Side-chain changes in a minibinder against FliS

The target is the flagellar secretion chaperone FliS from Bacillus subtilis.

Target sequence: MAIQNPYTAYQQNSVNTATPGELTLMLYNGCLKFIRLAAQAIENDDMERKNENLIKAQNIIQELNFTLNRNIELSASMGAMYDYMYRRLVQANIKNDTGMLAEVEGYVTDFRDAWKQAIQSERKDRHGSGGIA

Starting binder sequence: DDDDDSAEDPENESDEAAIADAEYILDKLRGPDAGTPEGKRLKRKLEHGLEMQQRLLRESPGGRRFRRILRRAEQ

Modelled complex:
Amino acid sequence: MAIQNPYTAYQQNSVNTATPGELTLMLYNGCLKFIRLAAQAIENDDMERKNENLIKAQNIIQELNFTLNRNIELSASMGAMYDYMYRRLVQANIKNDTGMLAEVEGYVTDFRDAWKQAIQSERKDRHGSGGIA
Amino acid sequence: DDDDDSAEDPENESDEAAIADAEYILDKLRGPDAGTPEGKRLKRKLEHGLEMQQRLLRESPGGRRFRRILRRAEQ
């Protein structure tokens, strides 16, 4: 049998058909979920689940940082921010500090929202619903 | 609850779906499969997405807030 886990096949198709913009959004959304789960785990004294989720959030941030095109503007500023987020998540994990998690969650939300707005502006231009200069 | 927010779009899908998508992407980019043709194709797609992000957020009106956030982080 080629497929025994329909859920896994669904995820492979969803990611493989995602546009570049959607792929980046998926990573931001996942990072936010991991941070929130880690905060819940701290509140529940579940250090194993906290660590698992924060490592995943850190891996997302690190991958985004390493994937930036360093020959394009904003790369230094975005890279510095990703580096700060990464270091802050590491510290939050060590100190069990949900305040640090909330800080990073805010920055990731800002990145995701800004990108979501930029994508929607581009989509409106393609649909002819409005001019974009 | 589905009735409370039935207007959910794809990026507001269940936590399980968002988590599974992100885990799959990480596995293909950072796990044992990173060197596979699929992993490399996914990496190039992410590079393109980030390049689009860098370019669009530099120039768009929505990017002004984003650039201000970046400047504050440099303090």

Every structure and every change in binding described here is computed rather than measured.

The first step, Glu11Ala, is predicted to preserve affinity. The binder's Glu11 sits in the loop before helix 1 and forms a salt bridge with target Lys116, whereas alanine makes no lasting contact. The bridge appears dispensable, as exposed ion pairs on flexible loops often are. The starting design remains the current lead.

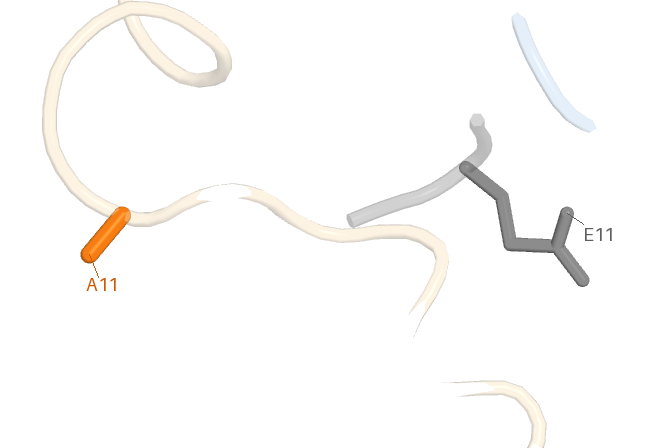
Glu11Ala is shown with the old side chain in gray and the new one in orange; target residues, blue in the close-ups, are too distant to appear here. Only one of the repeated predictions is pictured each time, with dashes for its possible hydrogen bonds; a bond that most other predictions lack is treated as absent in the text.

Swapping in Lys45Trp is expected to leave an equally good binder. On helix 2, the lysine hydrogen-bonds to the target backbone at Asn16 and Ala18 and lies against Thr19, Pro20 and Leu23. Tryptophan retains only the Ala18 bond and the Pro20 contact. New contacts from binder Tyr24 and Asp27 may compensate, but the mutation is not kept.

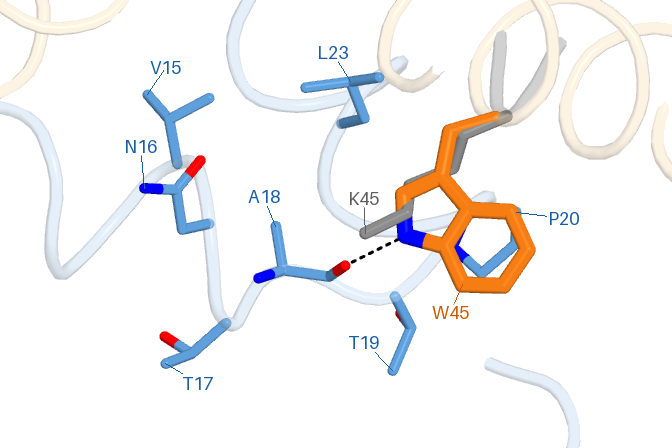
Lys45Trp is shown with target Asn16, Ala18, Thr19, Pro20 and Leu23.

In the modelled complex, the Arg58His variant binds slightly more favorably than the current lead. This helix 2 position touches target Glu73 and Leu74 with either side chain. Histidine gives up the salt bridge to Glu73, while binder Gln54 gains a hydrogen bond to that residue's backbone. The shorter side chain may let its neighbor settle against the target. This variant becomes the current lead.

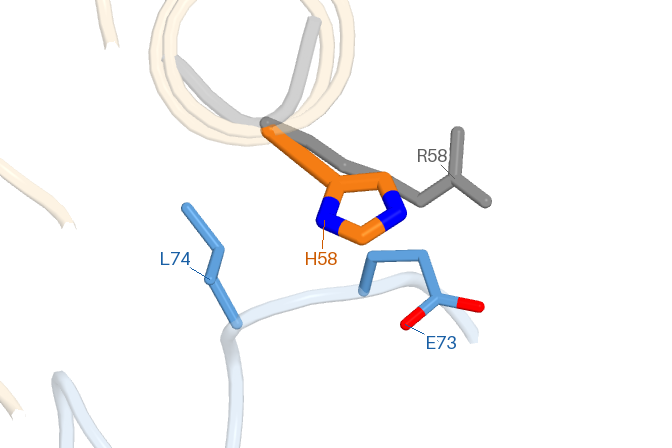
Arg58His is shown with target Glu73 and Leu74.

Given Glu8Tyr, the model expects essentially unaltered binding. The loop glutamate has no stable partner, while tyrosine rests on target Glu22, Leu25 and Met26. Contacts lapse elsewhere, including that of binder Leu46 with target Leu23, which may offset the newly covered surface. The lead is unchanged.

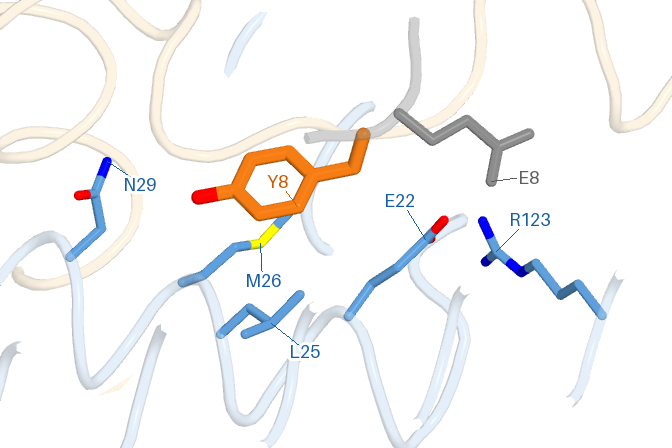
Glu8Tyr is shown with target Glu22, Leu25 and Met26.

The next step combines Asp5Leu, Asp21Arg and Leu70Ala, which on this prediction make binding no different. Loop position 5 stays free of the target. On helix 1, Arg21 keeps the aspartate's contact with target Val15, reaches Met26 and hydrogen-bonds to Gln11. On helix 3, Ala70 keeps target Ser77 but loses the leucine's contacts with Met78, Met81 and Phe111. Gains and losses may cancel, and the set is not adopted.

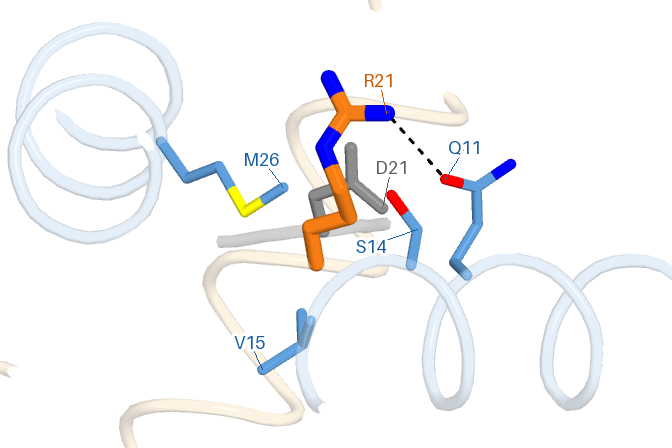
Asp21Arg is shown with target Gln11, Ser14, Val15 and Met26.

The variant carrying Glu8Tyr, Asp21Arg, Leu50Gln and Ile69Met is predicted to enhance affinity. Tyr8 again covers target Glu22, Leu25 and Met26, and Arg21 lies along target Val15 and Met26, now hydrogen-bonding to Ser14. On helix 2, Gln50 preserves the leucine's contacts with target Leu64 and Thr67, adds Leu68 and hydrogen-bonds to the Leu64 backbone, which a leucine side chain cannot do. On helix 3, Met69 trades the isoleucine's contact with target Asp110 for Tyr107 and Phe111, aromatic partners well suited to methionine.

Because Tyr8 and Arg21 have already appeared in neutral variants, it is tempting to credit positions 50 and 69, but neither is tested alone. All four mutations pass into the current lead.

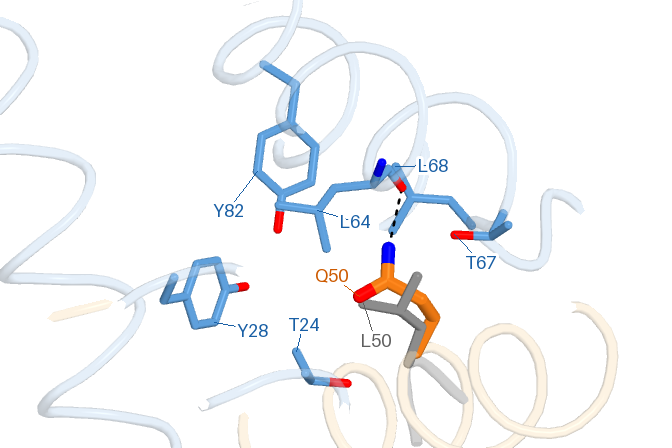
Leu50Gln is shown with target Tyr28, Leu64, Thr67 and Leu68.

Swapping in Phe66Ile leaves predicted binding about as strong. The helix 3 phenylalanine contacts target Met78, Phe111 and Ala114; isoleucine holds the latter two and exchanges Met78 for Asp110. This hydrophobic patch apparently does not require an aromatic ring. The lead retains Phe66.

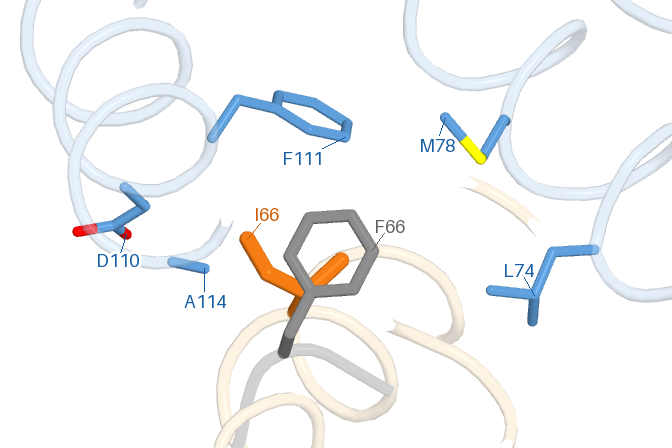
Phe66Ile is shown with target Met78, Asp110, Phe111 and Ala114.

In the computed complex, the Gln54Leu variant binds less favorably than the current lead. From helix 2, the glutamine hydrogen-bonds to the target backbone at Asn69 and Glu73. Leucine fits against target Ile72, Leu74, Ser75 and Met78 but cannot make those bonds. The likely lesson is that hydrophobic contact is a poor replacement for an amide that satisfies backbone groups. Gln54 stays.

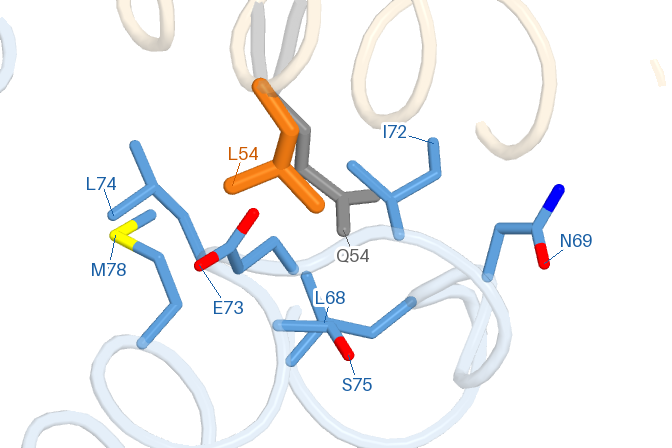
Gln54Leu is shown with target Asn69, Ile72, Glu73, Leu74 and Met78.

Given Asp5Leu, Phe66Ile and Leu70Ala together, the model expects slightly improved binding. Leu5 finds no steady partner. Ala70 touches target Ser77 and Met81 but relinquishes Met78 and Phe111, which binder Ile66 still covers as it shifts from target Ala114 to Ser77. Nearby, binder Arg67 gains a salt bridge to target Glu73, and binder Ala73 meets target Tyr84. The smaller side chains may let helix 3 reseat, although no single mutation can claim the gain. All three join the current lead.

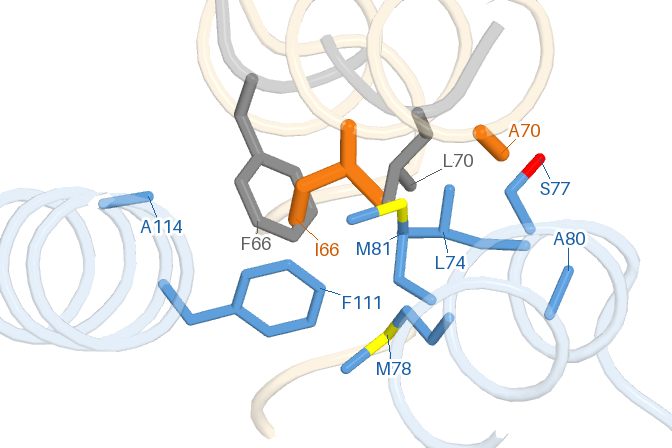
Phe66Ile and Leu70Ala are shown with target Ser77, Met78, Met81 and Phe111.

Tyr8Ile, Ala20Leu and Lys43Asp come next and, as predicted here, make no appreciable difference to binding. Position 8 moves from target Glu22 and Met26 to Leu25, Ile119 and Arg123. On helix 1, Leu20 adds target Tyr7 to the alanine's contact with Gln11. On helix 2, Asp43 loses the lysine's contact with target Thr67 and puts a negative charge near Glu63. That repulsion may offset the added packing, and the lead stands.

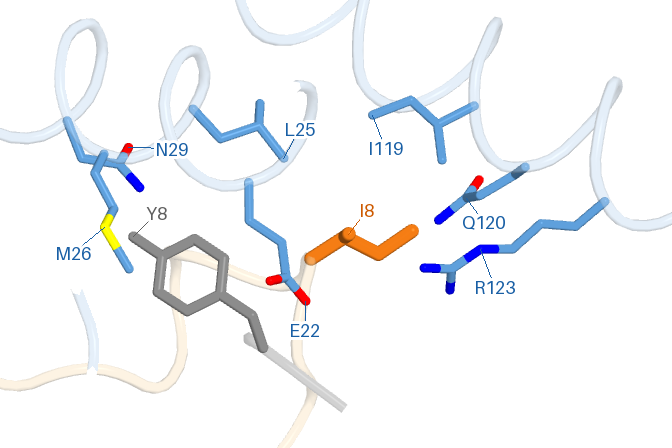
Tyr8Ile is shown with target Glu22, Leu25, Met26, Ile119 and Arg123.

The variant with Ser6Asn, Leu29Tyr, Leu56Val and Arg67Lys is predicted to lower affinity. Loop residue 6 exchanges a hydrogen bond to target Glu22 for one from its backbone to target Arg123. On helix 1, Tyr29 stays against target Glu63 and adds a hydrogen bond, while on helix 3 Lys67 preserves the bridge to target Glu73. On helix 2, Val56 still touches target Trp115 but falls short of Ala118 and Glu122, which leucine reaches. Lost packing there, or crowding by the tyrosine, could explain the decline, but the causes cannot be separated. None of these mutations is kept.

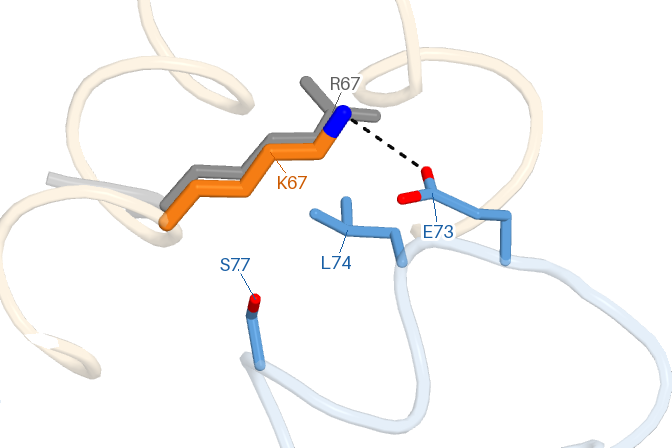
Arg67Lys is shown with target Glu73, Leu74 and Ser77.

Swapping in Ser6Asp, Arg30Thr and Ala73Val is expected to give a comparable binder. Asp6 loses the serine's bond to target Glu22 and only grazes Tyr10. On helix 1, Thr30 still touches target Glu63 but forfeits the arginine's salt bridge to it and hydrogen bonds to Asn59 and Gln62. On helix 3, Val73 adds target Met81 alongside Tyr84. The contacts do not readily explain why the polar losses cost so little. The lead is retained.

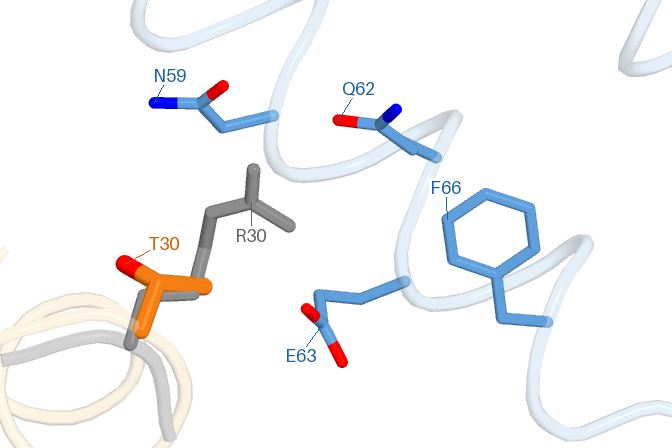
Arg30Thr is shown with target Asn59, Gln62, Glu63 and Phe66.

Modelled with the target, the variant combining Ala22Met, Gln50Asn and Met69Leu binds about as favorably as the current lead. On helix 1, Met22 extends beyond the alanine's partner, target Phe34, to Leu27, Gly30 and Ile60. Asn50 keeps the bond to the target's Leu64 backbone and also bonds to Thr67. Leu69 holds target Met81 and Tyr107 but loses Phe111. These exchanges seem to balance, and they are not carried forward.

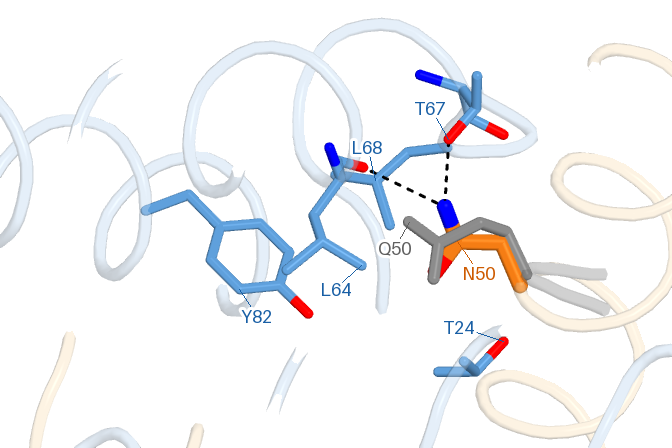
Gln50Asn is shown with target Leu64, Thr67 and Leu68.

Given Glu11Asp, His48Gln and His58Gln, the model expects little change in binding. Asp11 forms salt bridges with target Arg112 and Lys116, where the lead's glutamate has no stable contact. On helix 2, Gln48 rests on target Pro20 as histidine does, while Gln58 loosens the contact with target Glu73 and merely brushes Ile72 and Leu74. As in the first step, ion pairs from position 11 seem to count for little. The lead does not change.

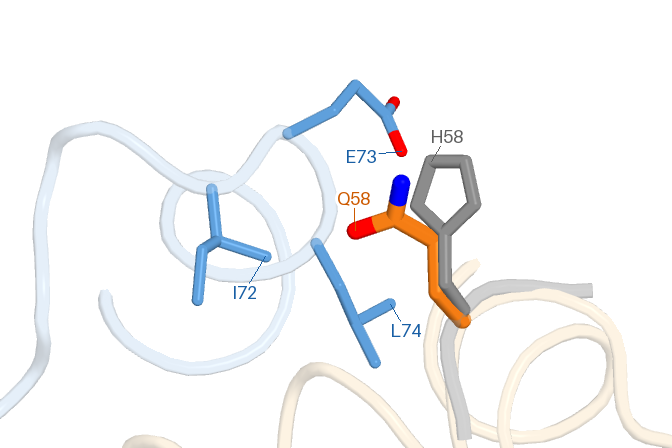
His58Gln is shown with target Ile72, Glu73 and Leu74.

The best design overall carries Asp5Leu, Glu8Tyr, Asp21Arg, Leu50Gln, Arg58His, Phe66Ile, Ile69Met and Leu70Ala. It is predicted to bind far better than the start, with a confidently modelled interface.

Final binder sequence: DDDDLSAYDPENESDEAAIARAEYILDKLRGPDAGTPEGKRLKRKLEHGQEMQQRLLHESPGGRRIRRMARRAEQ

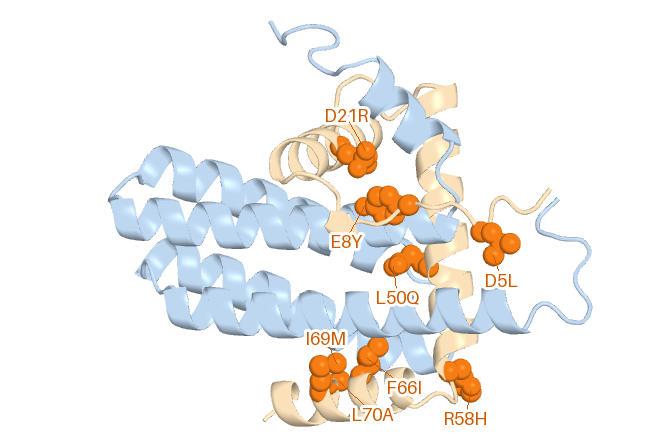
The final complex is shown with FliS in pale blue, the binder in pale orange and the side chains that differ from the start as orange spheres.

The predictions favor a binder that lays hydrophobic side chains against FliS from all three helices. Binder Ile19, Ile25 and Leu26, never varied here, cover target Phe34, Leu27 and Ile60, respectively. Binder Met52 and Leu56 meet target Trp115, and binder Ile66 and Met69 share the target patch of Met78, Met81, Tyr107 and Phe111. A small residue at binder position 70 is favored in company with Ile66.

Where target backbone is available, the predictions favor amides, most clearly at binder position 54 and probably at 50. Binder Tyr8 and Arg21, both beside target Met26, are supported only as part of a combination, and salt bridges from positions 11 and 58 appear optional. The models argue against replacing binder Gln54 with leucine and, less certainly, against shortening Leu56 or enlarging Leu29.